Q: The target is a DUF3006 domain-containing protein from Bacillaceae: MIKLNVTTHSGDDDIIEVEAYDAKELEDKRNNNELESIAIGDNVYSRIDLKNIKRIREELEQLNEN

The starting binder is a nanobody, numbered sequentially: EVQLLESGGGLVQPGGSLRLSCAASGRTSSIFLTGWFRQAPGKGREFVATIYSSSGSPYYGDSVKGRFTISRDNSKNTAYLQMNSLRAEDTAVYYCAAATYLPTRLREAEQYNYWGQGTQVTVSS

A: Every structure and outcome discussed here comes from computation, not from measurement.

Q: What happens to affinity for the target when S54Q/S57R is introduced into the binder's CDR2?

A: Predicted affinity holds steady. Binder S54 hydrogen-bonds to the target's D28; Q54 gives up that bond but keeps a backbone bond to E25 and lies against both acids. R57 loses the serine's hydrogen bond to target D22 and only grazes it, despite their opposite charges. The starting design remains the reference.

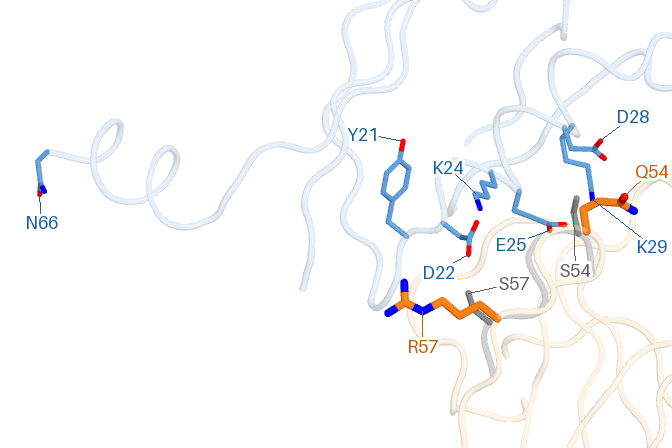
S54Q/S57R near target D22, E25 and D28, with old side chains in gray, new ones in orange and target residues in blue. Here and below, any dashes link polar atoms that lie close in one sampled model; a bond that most other predictions lack is treated as absent in the text.

Q: What is the verdict on Y101R/P103F, in CDR3?

A: Detrimental, by prediction. In the reference, binder Y101 rests on target A39, and P103 just brushes V18. The variant cannot be placed reliably on the target, so its contacts are unknown. Losing an aromatic contact or the proline's stiffness could each matter.

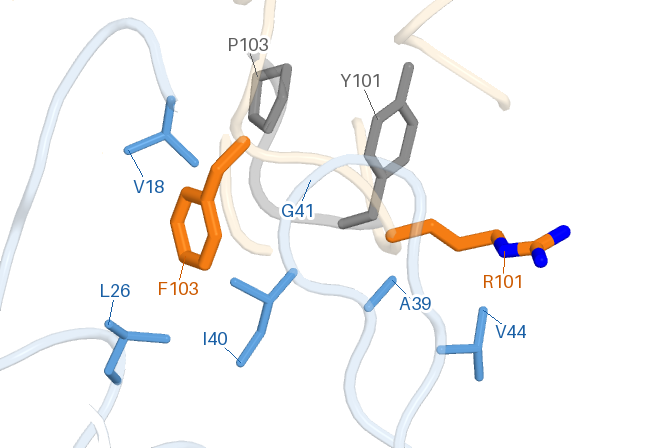
Y101R/P103F beside target V18, A39 and I40.

Q: Is S30Q/P103M affinity-enhancing, affinity-reducing or affinity-neutral?

A: It is predicted to be affinity-reducing, and its binding mode is uncertain. Binder S30, in CDR1, only skims target K29 and L35, and P103 also has little contact to lose. The proline may help shape CDR3, but this pair cannot separate the two substitutions.

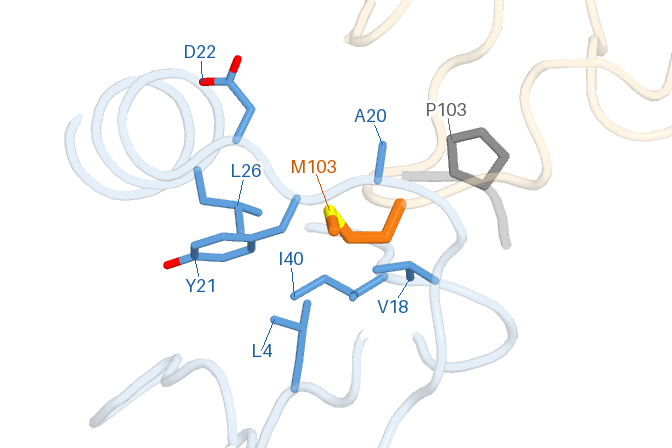
P103M near target V18, A20 and Y21, with the variant laid onto the reference's pose.

Q: Does F32Y/L106I render the binder less effective?

A: Yes, far less effective in the prediction, with no dependable placement. Binder F32, in CDR1, normally sits against target E25, L26, K29 and I38, while L106 in CDR3 bonds to E19 through its backbone. An added hydroxyl may fit poorly beside the greasy L26 and I38, though the isoleucine could also contribute.

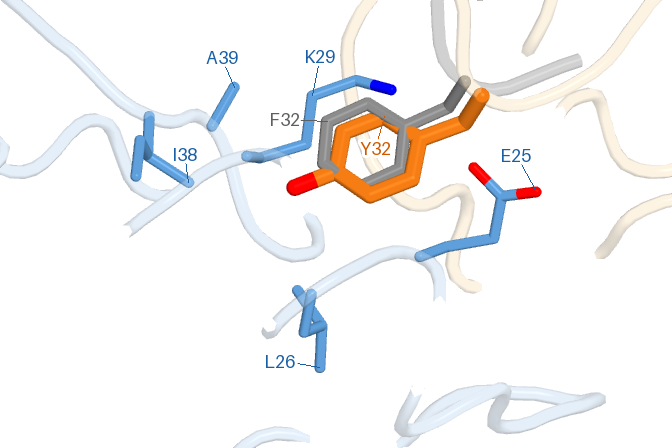
F32Y among target E25, L26, K29 and I38.

Q: True or false: the Y52A/S53L variant and the reference bind about equally?

A: False; the variant is expected to bind far worse. In CDR2, Y52 lies against target D22 and E25 and hydrogen-bonds to the A20 backbone, while S53 bonds to E25 and K29. The variant's pose is unresolved, but alanine has no ring to offer, and leucine's side chain cannot hydrogen-bond.

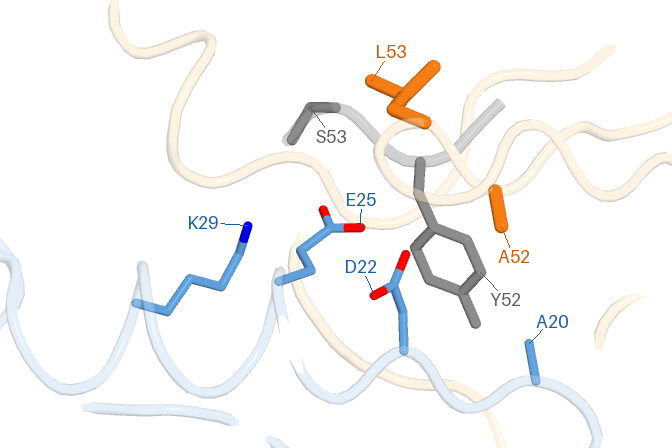
Y52A/S53L with target A20, D22, E25 and K29.

Q: Does binding rise after Y52N/Y59F?

A: No, predicted binding falls, and no convincing complex emerges. Asparagine is polar but much smaller than binder Y52, so it probably covers less of target D22 and E25. Position 59, whose tyrosine leans on target A20, keeps its ring but loses a hydroxyl.

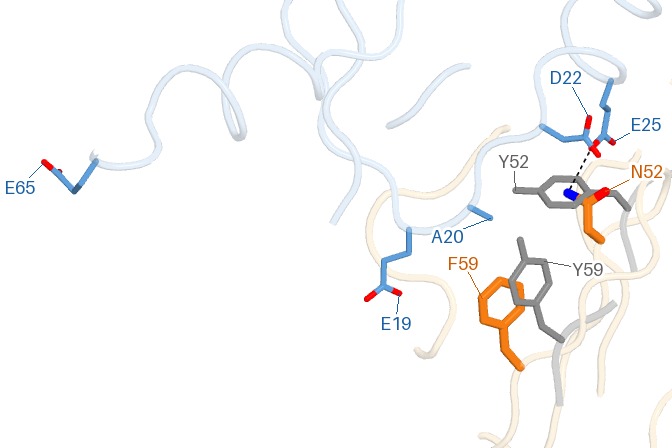
Y52N/Y59F around target A20, D22 and E25.

Q: What happens to affinity with S54N/L102W?

A: Modelled affinity falls. Binder N54 preserves the serine's bonds to target E25 and D28. L102, in CDR3, nestles among target V18, L26 and I40, with backbone bonds to A39 and G41. W102 keeps all this, reaches Y21, D22 and E25, and bonds to the A20 backbone. However, binder F32 loses touch with L26 and I38, so the bulky indole may gain its contacts at a neighbour's expense.

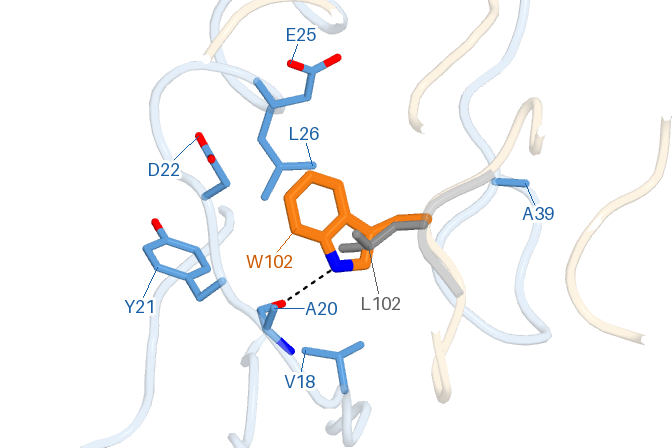
L102W among target V18, A20, Y21, E25 and L26.

Q: And the verdict on T104P, in CDR3?

A: Beneficial, according to the prediction. Like the threonine, binder P104 makes a backbone-to-backbone hydrogen bond with target E19 and touches G41, so the contacts do not explain the gain. Proline restricts the backbone and may hold the loop in its binding shape. This variant becomes the reference.

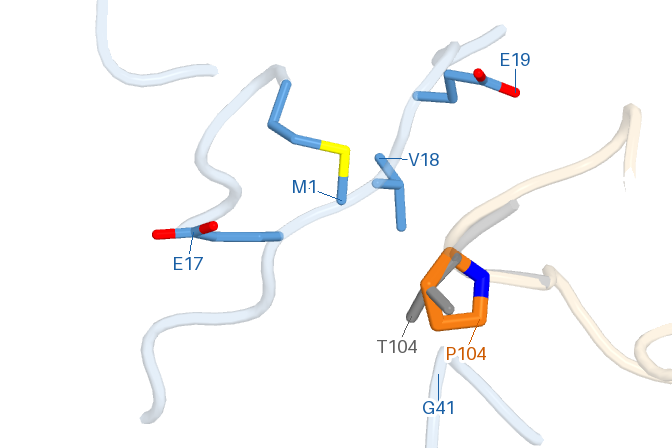
T104P near target V18, E19 and G41.

Q: How would you categorise F32H/S54D?

A: Strongly affinity-reducing, as computed, with no trustworthy pose. Histidine puts a polar ring where binder F32 meets the target's hydrophobic L26. Aspartate puts a negative charge where S54 meets target E25 and D28. Either mismatch could be responsible.

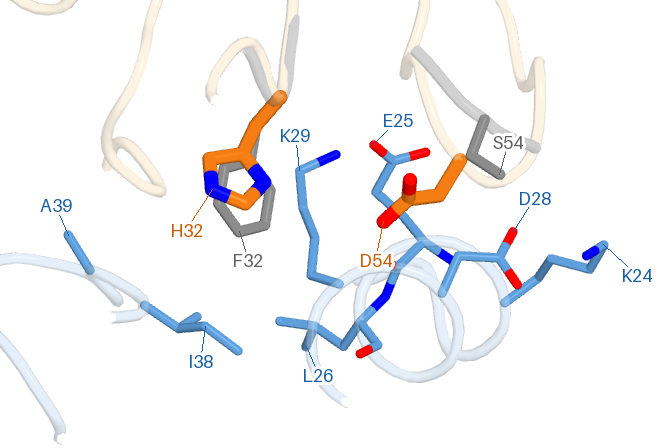
F32H/S54D by target E25, L26, D28 and K29, with the variant laid onto the reference's pose.

Q: Does S29E/F32L, in CDR1, make the binder less effective?

A: Yes, predicted binding is much weaker, and the variant's position is uncertain. Binder S29 sits loosely near target K29, N32, E34 and L35, where a glutamate might be repelled by E34. Leucine keeps position 32 hydrophobic but lacks the flat ring. Tyrosine, histidine and leucine there all accompany large drops, which suggests a need for phenylalanine, although each has a partner substitution.

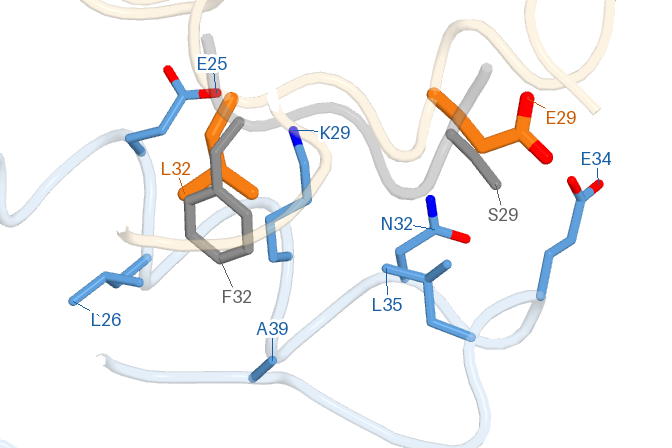
S29E/F32L with target L26, K29, N32 and E34.

Q: Suppose the S55T/L106I variant and the reference bind about equally. True or false?

A: False; the variant binds worse in the model. Binder T55, in CDR2, retains the serine's bonds to target D22 and E25 and its contact with K24, while I106 retains the backbone bond to E19. The contacts give no clear reason, though both new side chains branch close to the backbone and might strain their loops.

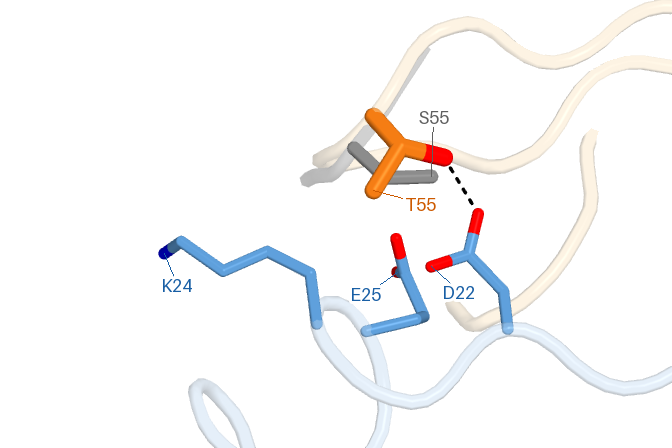
S55T beside target D22, K24 and E25.

Q: Does binding rise after S55K?

A: No, it is predicted to stay flat. Binder K55 touches target K24 but loses the bonds to D22 and E25, and forms no salt bridge. Binder S54 gains a bond to E25 and Y52 reaches Y21, while the F32 contact with I38 and the S54 packing against D28 lapse. These shifts seem to cancel, and the T104P design stays the reference.

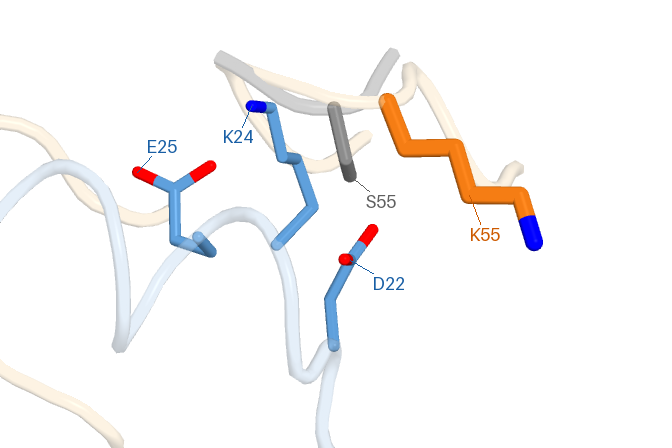
S55K next to target D22, K24 and E25.

Q: What happens to affinity when S53N is introduced?

A: Computed affinity holds steady. In the current reference, binder S53 has only slight contact with target E25 and K29, and N53 merely brushes E25. Swapping one small polar residue for another appears to matter little here, and the reference is unchanged.

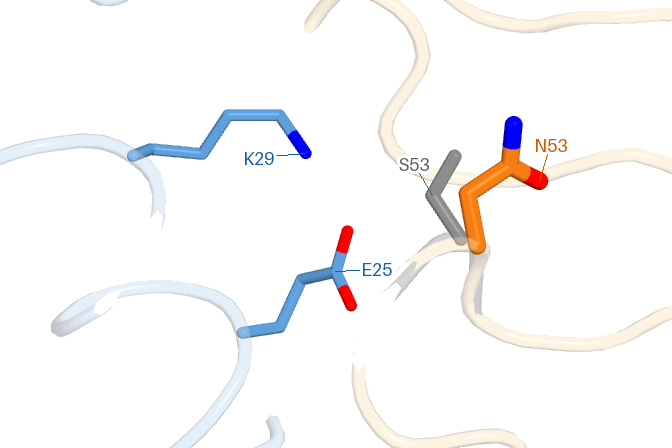
S53N near target E25 and K29.

Q: What is the verdict on P103S/R107H, in CDR3?

A: The prediction is that it is detrimental. Binder R107, salt-bridged to target E19 at the start, hardly reaches it in this reference, and H107 actually gains a hydrogen bond there. S103 grazes target V18 as the proline does. Lost charge or a looser loop may outweigh the new bond; every variant so far that replaces P103 scores lower, though none does so alone.

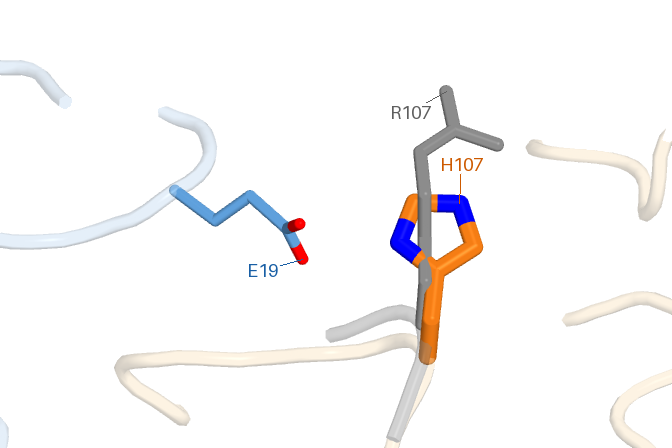
R107H beside target E19.

Q: Which category fits Y52S/S53G: enhancing, reducing or neutral?

A: Affinity-reducing, by a large predicted margin, with no reliable complex to inspect. Serine keeps a hydroxyl at binder position 52 but removes the ring that covers target D22 and E25. Glycine replaces a residue with little contact, yet may make CDR2 floppier.

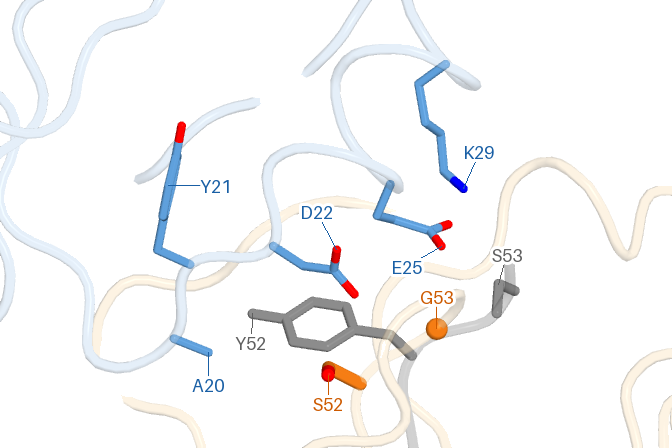
Y52S/S53G with target A20, D22, E25 and K29.

Q: Does Y52F/L106Y render the binder less effective?

A: No, it is predicted to be far more effective. Binder F52 gives up the hydrogen bond to target A20 but lies along the whole stretch of A20, Y21 and D22, as well as E25. Y106 keeps the backbone bond to E19 and adds packing against E19 and A20. Broader aromatic coverage of this target loop probably helps, though the credit cannot be divided. This variant, which retains T104P, becomes the reference.

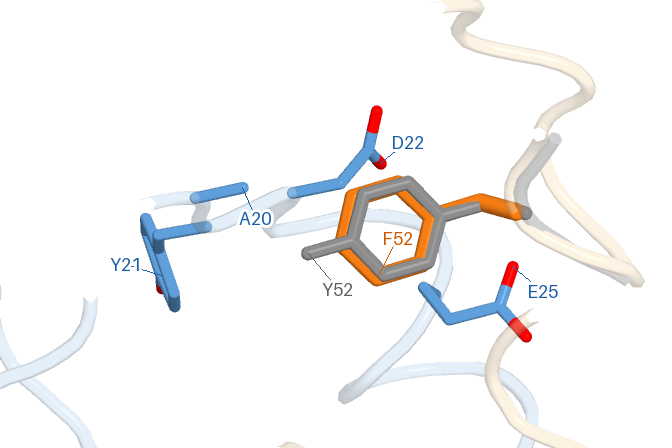
Y52F against target A20, Y21, D22 and E25.

Q: True or false: the F52H variant and the reference bind about equally?

A: False; the variant's predicted binding is far worse. Binder H52 still touches target D22 and E25 but loses A20 and Y21. As a lone substitution, it shows that this position matters, and suggests that a smaller, more polar ring cannot cover the site.

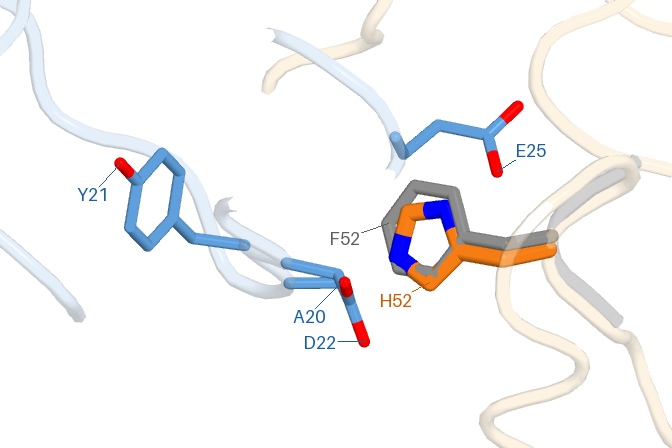
F52H with target A20, Y21, D22 and E25.

Q: Does binding rise after S53N/S57N?

A: Yes, modelled binding rises. Binder N53 bonds to target E25 through its backbone, replacing the bond S53 makes in this reference, and N57 maintains the bond to D22. Elsewhere, binder S29 gains a hydrogen bond to target N32 and S54 settles against E25, while F32 loses I38. S53N alone is neutral on an earlier reference, so the gain may reflect N57, the pairing or the new background. Both substitutions carry forward.

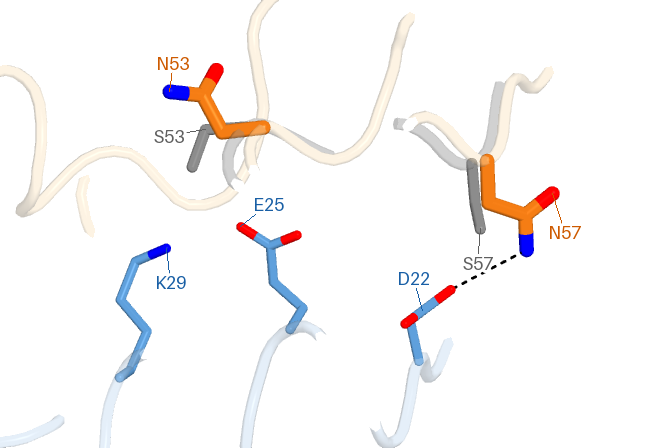
S53N/S57N near target D22, E25 and K29.

Q: What happens to affinity when F52H is introduced into this new reference?

A: Predicted affinity falls sharply. Binder H52 again keeps only target D22 and E25, losing A20 and Y21. The nearby asparagines evidently do not make up for the phenylalanine.

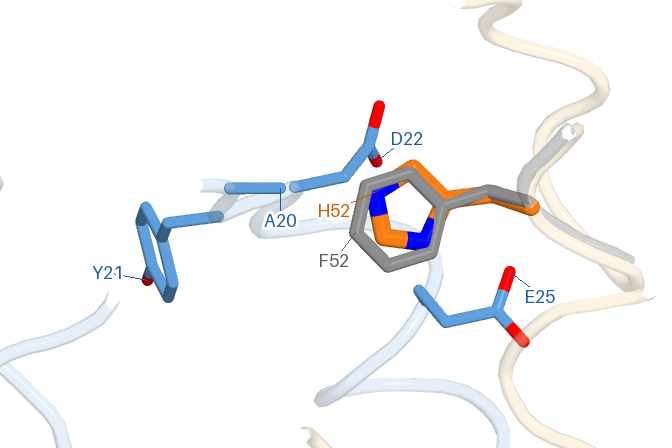
F52H beside target A20, Y21, D22 and E25.

Q: Which design comes out best overall?

A: The one carrying Y52F/S53N/S57N/T104P/L106Y. It has a confidently modelled interface and is predicted to bind far better than the start.

Its sequence is: EVQLLESGGGLVQPGGSLRLSCAASGRTSSIFLTGWFRQAPGKGREFVATIFNSSGNPYYGDSVKGRFTISRDNSKNTAYLQMNSLRAEDTAVYYCAAATYLPPRYREAEQYNYWGQGTQVTVSS

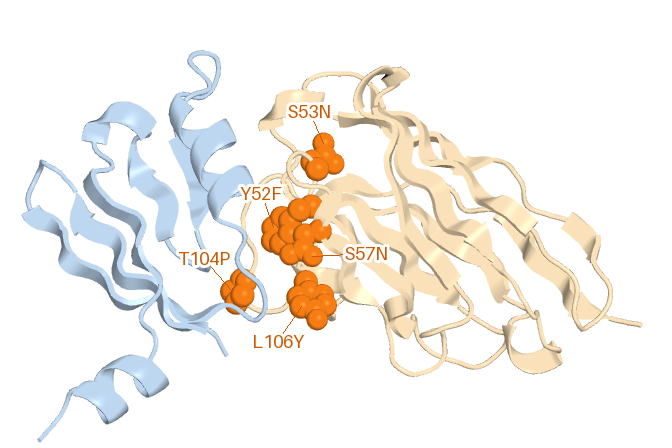
The whole final complex, with the target in pale blue, the binder in pale orange and side chains that differ from the start as orange spheres.

Q: What does this target want from a binder?

A: The predictions favor three hydrophobic anchors on the binder: F52 over target A20, Y21, D22 and E25; F32 against target L26 and K29; and L102 against target V18 and I40. Binder Y59 and Y101 add contacts with target A20 and A39.

They also favor a CDR3 whose backbone bonds to target E19, A39 and G41, with proline at 104, probably also at 103, and tyrosine at 106 covering E19 and A20. Small, neutral, polar residues at binder positions 53, 54, 55 and 57 suit the acidic D22, E25 and D28; variants adding positive charge there gain nothing.

The clearest thing to avoid is a small or polar replacement for the ring at 52. On evidence from paired substitutions, the predictions also disfavor replacing F32 or P103, enlarging L102 to tryptophan, and placing an acid at 54.